The target is a DUF1841 family protein from Actinomycetota, possibly a single domain of it: MAERPDGDGAAAPSTSAEERRRFACPPARGRYQELELEYLDPADPDERRILLEAEHPELRHALRRGDDEVVGDGRPNPRLHLAMHEIVANQLWDDDPPEAWETGQRLLALGYERHEVLHMLCSVVAREVWGVLESGLESDPGRYVAALQELPESYFALAEEPDPAT

The starting design is a 65-residue minibinder: MSEKIERLYKFAEEMMEKGERTGNKQLYEFGKALLNLAKYLEKNYGDDDDKVRPAFLKFIAKIFR

Structure prediction before any mutation:
Amino acid sequence: MAERPDGDGAAAPSTSAEERRRFACPPARGRYQELELEYLDPADPDERRILLEAEHPELRHALRRGDDEVVGDGRPNPRLHLAMHEIVANQLWDDDPPEAWETGQRLLALGYERHEVLHMLCSVVAREVWGVLESGLESDPGRYVAALQELPESYFALAEEPDPAT
Amino acid sequence: MSEKIERLYKFAEEMMEKGERTGNKQLYEFGKALLNLAKYLEKNYGDDDDKVRPAFLKFIAKIFR
């Protein structure tokens, strides 16, 4: 007896690969670094990175000052910020892990805006780094997927951490 | 140097090495950014292991503000 998958009554038009990829790296217009953004191919990881940089005009002052300045006061840190966005964008673009897009859709359905959803996903990447710092744990895909299930609450808990004495 | 900061250096270097080996520029740049964070934490908190956790969390939280 053949097993039928769920949703066989109709295609799932809102979750197509095209929609997922557009969420990961939407079409852009204008110029950035002498490049016409409309002609960059988001399927190319290097051009995707340029598109992601172009999405963050608020980071341009820090980027212009050079790499080392961005870690001086811890804010803004454009290279780490963009690197985390790039990791998330690649996960969404490649649908790997598939739970990244599933989580993004869940958060969108809860009413969060695209960029905040991306930051929530980035916070899980940061949690993985913290696990290494705290205990020496290696990366664990199962732990990463479980951490995605704790959104959005875990994201807001992170923002409530007290400042350390400086 | 704090054990947590040493772990961050090692993790960052592993990401950079893996990025180079697999041609994954994103992973290399992530590792490089983490290496810069490790340098910052060492310079400012390297003798005070108790401050490394709150300093890291503050740093990450400020990225998303």
């Amino acid at each position: 007896m053949a097993e039928r998958p769920d949703g066989d009554g109709a295609a799932a038009p809102s979750t197509s690969a095209e929609e997922r990829r557009r969420f990961a790296c939407p079409p852009a217009r204008g110029r950035y670094q002498e490049l016409e953004l409309e002609y960059l191919d988001p399927a190319d990881p290097d051009e995707r990175r340029i598109l992601l940089e172009a999405e963050h005009p608020e980071l341009r002052h820090a980027l212009r000052r050079g790499d080392d300045e961005v870690v001086g006061d811890g804010r803004p840190n454009p290279r780490l910020h963009l690197a985390m966005h790039e990791i998330v964008a690649n996960q969404l673009w490649d649908d790997d892990p598939p739970e990244a897009w599933e989580t993004g859709q869940r958060l969108l359905a809860l009413g969060y805006e695209r960029h905040e959803v991306l930051h929530m996903l980035c916070s899980v990447v940061a949690r993985e780094v913290w696990g290494v710092l705290e205990s020496g744990l290696e990366s664990d895909p199962g732990r990463y997927v479980a951490a995605l299930q704790e959104l959005p609450e875990s994201y807001f808990a992170l923002a409530e951490e007290p400042d350390p004495a400086t | 140097m704090s054990e947590k900061i040493e772990r961050l250096y090692k993790f960052a270097e592993e990401m950079m090495e893996k990025g180079e080996r697999t041609g994954n520029k994103q992973l290399y740049e992530f590792g490089k950014a983490l290496l810069n964070l490790a340098k910052y934490l060492e310079k400012n908190y390297g003798d005070d292991d108790d401050k490394v956790r709150p300093a890291f969390l503050k740093f990450i939280a400020k990225i998303f503000r």

The site is largely helical. Binder helix 1 lies against target V132 and L133, helix 2 against L80 to N90, and helix 3 against H81, H119, W130 and the loop around P164. Names such as L80 always denote target residues, while binder residues go by position. All complexes here are models, and all outcomes are predictions drawn from them. Each variant is compared with the reference, the best design so far.

Could F to Y at position 11, F to L at 30, F to E at 64 and R to F at 65 together tighten the predicted hold?

Prediction: No, a far looser hold. No reliable pose emerges. In the reference, the ring at 64 in helix 3 rests against M84, H119 and C122, surroundings that probably suit a carboxylate poorly, though any of the substitutions may contribute.

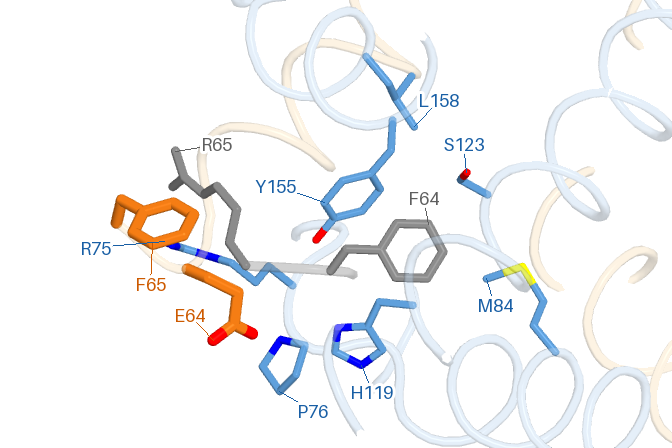
F to E at 64 and R to F at 65, overlaid on the reference pose near M84 and H119, with old side chains gray, new ones orange and target residues blue. The close-ups each come from a single predicted structure, whose polar contacts are dashed; the text goes by what most predictions agree on, which may be fewer bonds.

Is R to K at position 7, K to A at 25, L to V at 37 and R to L at 53 a gain, a loss or neutral for predicted binding?

Prediction: A large loss. In helix 1, arginine 7 hydrogen-bonds to the backbone of L133 and E134, which lysine only brushes. Alanine 25 scarcely reaches R49, valine 37 stays marginal, and leucine 53 keeps W130 but gives up a positive charge. The starting design remains the reference.

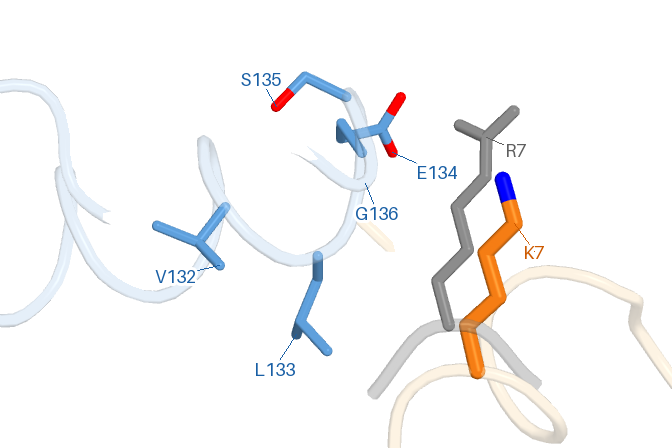
R to K at 7, beside L133 and E134.

Verdict on K to R at position 25 with F to L at 30?

Prediction: Strongly detrimental. Both sit in helix 2. Phenylalanine 30 spans L80, A83, I87, V125 and V129, whereas leucine touches only A83, and arginine 25 still faces the like charge of R49. Thinner packing with unrelieved repulsion may explain the result.

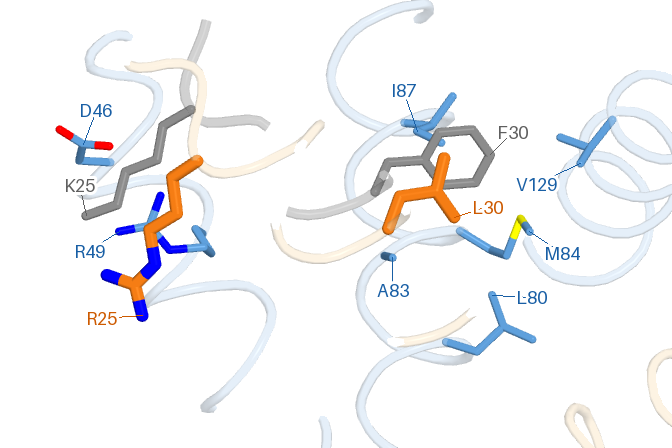
F to L at 30 and K to R at 25, with R49, A83 and I87.

Could R to K at position 7, Y to F at 40, R to K at 53 and K to Y at 58 tighten the predicted hold?

Prediction: Yes, a tighter hold. In helix 3, lysine 53 keeps W130 and forms a salt bridge with E134. Tyrosine 58 extends contact from D163 and P164 to E161 and P162, offering the loop a broad, flat face. These additions plausibly outweigh the hydrogen bonds lost at 7 and the G72 contact lost at 40. This variant becomes the reference.

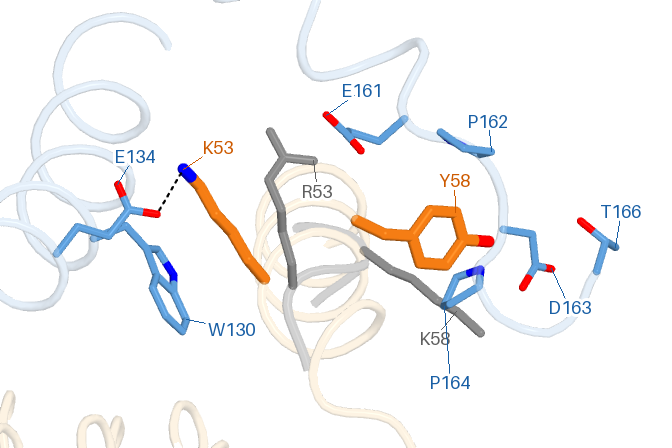
K to Y at 58 and R to K at 53, with W130, E134 and E161 to P164.

Gain, loss or neutral for K to Y at position 53 with L to R at 57?

Prediction: Loss. Tyrosine 53 stays on W130 but cannot keep the E134 salt bridge. Arginine 57 pairs with E161 while surrendering leucine's contact with L158. The new charge pair apparently does not repay these costs.

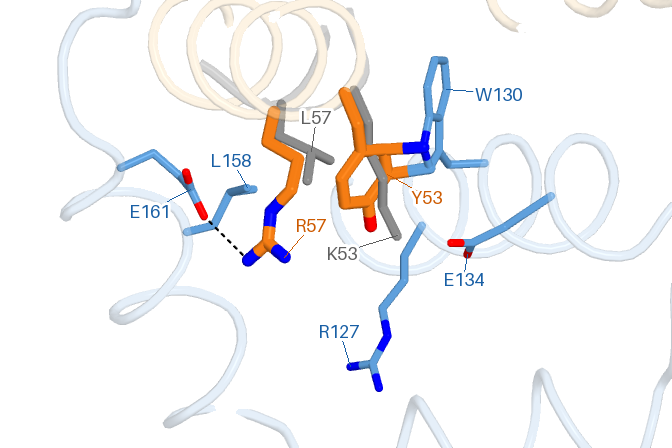
L to R at 57 and K to Y at 53, with W130, E134, L158 and E161.

Verdict on F to L at position 30, F to Y at 56 and L to M at 57?

Prediction: Beneficial. The new hydroxyl at 56 hydrogen-bonds to the backbone of A126, and flexible methionine 57 adds R127 and W130 to L158 and E161. Leucine 30 retains only I87, so helix 3 is the likelier source of the gain, and leucine is evidently tolerable in this company. All three carry into the new reference.

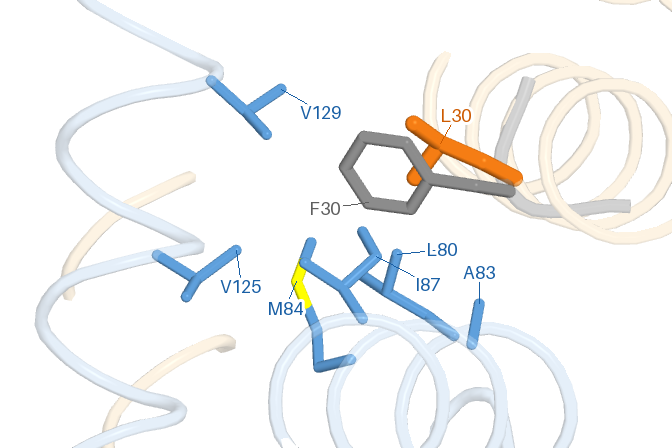
F to L at 30, among L80, A83, I87 and V129.

Could K to Q at position 51, V to Y at 52, K to E at 53 and M to A at 57 tighten the predicted hold?

Prediction: No, a far looser hold. Glutamate 53 replaces attraction to E134 with likely repulsion, and short alanine 57 loses R127, W130 and L158. Glutamine 51 draws back from P164, while the larger ring at 52 still only grazes W130.

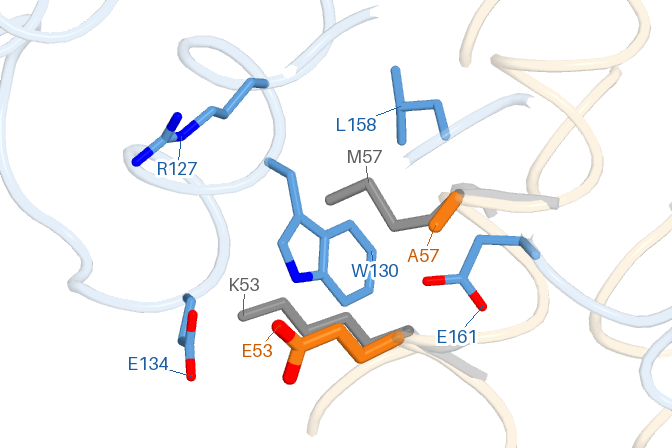
M to A at 57 and K to E at 53, with R127, W130, E134 and L158.

Gain, loss or neutral for F to I at position 11, L to F at 37, F to Y at 59 and I to L at 63?

Prediction: Loss. Isoleucine 11 keeps V132 and L133, phenylalanine 37 settles against L80, position 59 stays peripheral, and leucine 63 trades P76 for N77. Elsewhere, hydrogen bonds from positions 7 and 33 disappear, but the contacts point to no clear cause.

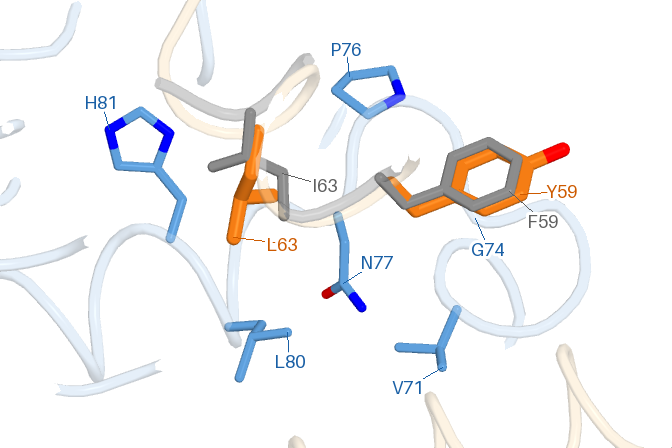
I to L at 63 and F to Y at 59, with G74, P76, N77, L80 and H81.

Verdict on K to R at position 51, A to V at 55 and F to D at 64?

Prediction: Strongly detrimental. Aspartate 64 hydrogen-bonds to H119 but abandons the ring's contacts with H81, M84 and C122. Arginine 51 leaves P164, valine 55 finds no lasting partner, and the binder shifts, breaking the E134 salt bridge. A small acid seems a poor replacement for a large hydrophobic anchor.

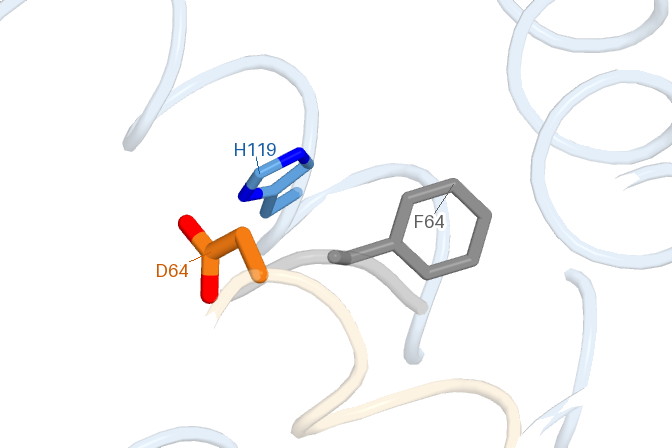
F to D at 64 beside H119, with the old binder overlaid on the new pose.

Could L to F at position 37 with R to K at 65 tighten the predicted hold?

Prediction: Yes, a tighter hold. Leucine 37 in helix 2 hardly reaches L80, whereas the larger ring rests on it. At the binder's tail, lysine 65 gives up A159 and only skims H119 and Y155. Fuller packing at 37 is the likelier explanation, although that substitution also appears in an earlier losing set. This variant becomes the reference.

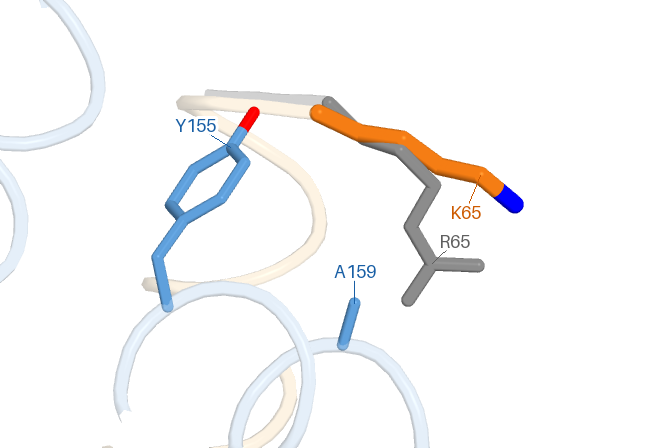
R to K at 65, near Y155 and A159.

Gain, loss or neutral for E to K at position 14, N to I at 36 and K to R at 53?

Prediction: Neutral. Position 14 stays at the fringe, isoleucine 36 touches D68 without asparagine's hydrogen bond, and arginine 53 keeps W130 and the positive charge but not the salt bridge. A new backbone hydrogen bond from 65 to R75 may compensate. The reference stands.

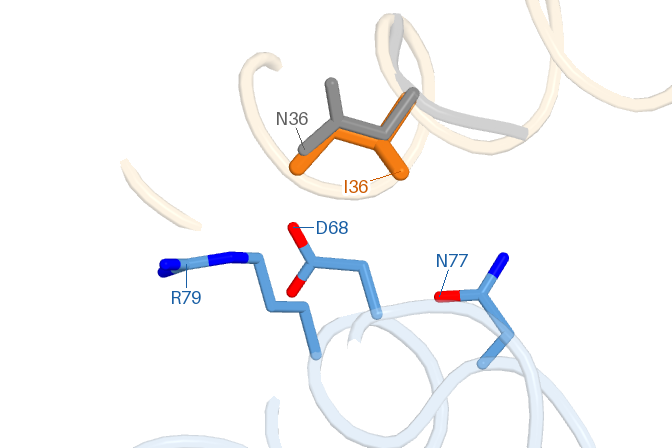
N to I at 36, with D68, N77 and R79.

Verdict on Y to F at position 45, K to Q at 53, F to T at 59 and K to T at 62?

Prediction: Strongly detrimental. Removing the hydroxyl at 45, in helix 2, removes its hydrogen bond to D163. Uncharged glutamine 53 loses the E134 salt bridge, threonine 62 loses lysine's hydrogen bond to the G74 backbone, and position 59 swaps G74 for N77. These polar losses probably add up.

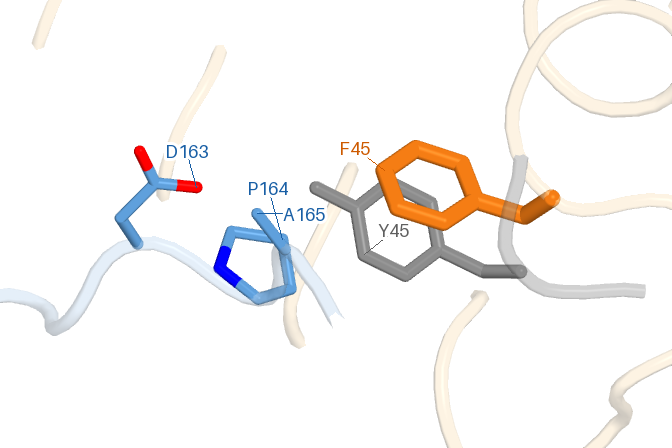
Y to F at 45, beside D163, P164 and A165.

Could F to Y at position 40, Y to F at 45, I to Y at 60 and F to Y at 64 tighten the predicted hold?

Prediction: No, a far looser hold. The model finds no dependable placement. In the reference, isoleucine 60 meets A126 and phenylalanine 64 nestles among H81, M84, H119 and C122, so tyrosines may crowd this patch. Position 45 again lacks its hydroxyl.

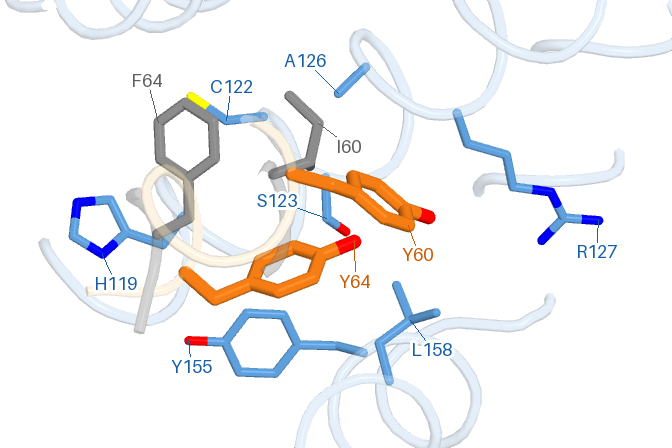
F to Y at 64 and I to Y at 60, with H119, C122 and A126.

Gain, loss or neutral for Q to N at position 26 with F to I at 37?

Prediction: A large loss. Asparagine 26, one carbon shorter than glutamine, keeps E86 but loses I87 and the hydrogen bond to N90. Isoleucine 37 still meets L80, though position 34 no longer does. Reach along helix 2 appears to matter.

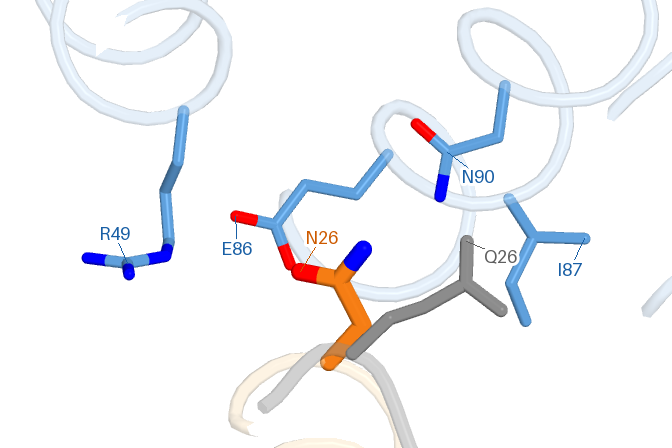
Q to N at 26, with E86, I87 and N90.

Verdict on Y to F at position 56 with K to G at 65?

Prediction: Detrimental. Phenylalanine 56 keeps W130 but loses both the contact and the hydrogen bond with A126. Position 65 is marginal before and after, so the missing hydroxyl is the likelier cause.

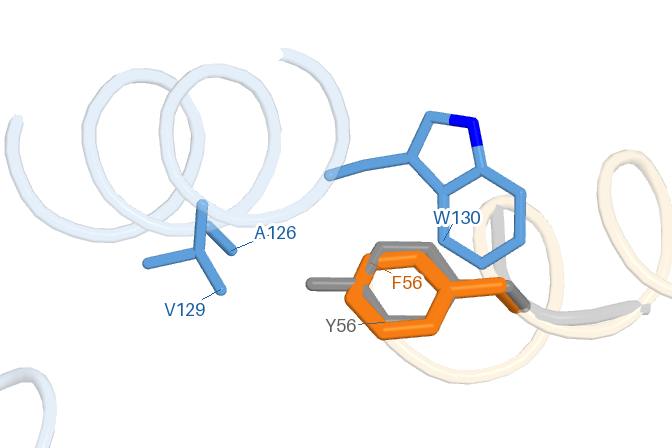
Y to F at 56, with A126, V129 and W130.

Could E to L at position 14, L to I at 30, A to I at 33 and A to P at 61 tighten the predicted hold?

Prediction: No, a far looser hold. No credible pose forms, so explanations are tentative. Alanine 33 lies against R79 and L80, where isoleucine may not fit. Proline at 61, where alanine meets L158, lacks the backbone NH that helps hold a helix together.

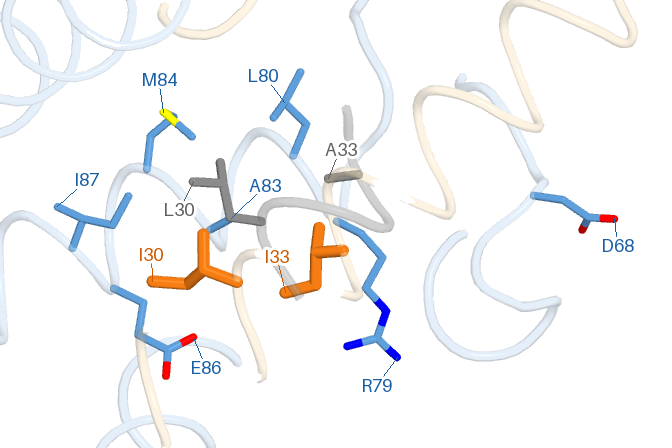
A to I at 33 and L to I at 30, with R79, L80, A83 and I87.

The best design overall is the reference set by L to F at 37 with R to K at 65. It also inherits lysine at 7 and 53, leucine at 30, phenylalanine at 40, tyrosine at 56 and 58, and methionine at 57. It is predicted to bind far better than the start, with a confidently modeled interface.

Its sequence is: MSEKIEKLYKFAEEMMEKGERTGNKQLYELGKALLNFAKFLEKNYGDDDDKVKPAYMYFIAKIFK

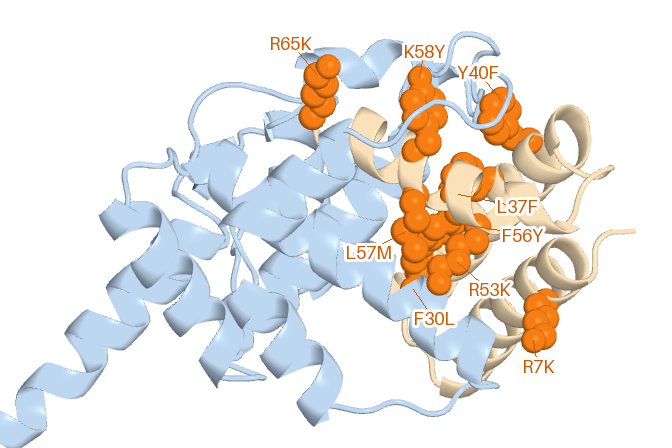
The final complex, with the target pale blue, the binder pale orange and side chains that differ from the start as orange spheres.

Since substitutions always come in groups, preferences at single positions are inferences. The predictions favor hydrophobic packing carried by phenylalanine 64 near M84 and H119, phenylalanine 37 and isoleucine 63 on L80, methionine 57 across W130 and L158, and phenylalanine 11 on V132 and L133. They also favor tyrosine 58 along the P164 loop and polar groups that reach their partners: glutamine 26 to N90, tyrosine 45 to D163, tyrosine 56 to the A126 backbone, and a positive charge at 53 near E134.

They argue against acids at 53 or 64, shortening 26 or 57, and removing the hydroxyls at 45 or 56. More tentatively, they disfavor extra bulk at 33, 60 or 64 and proline within helix 3.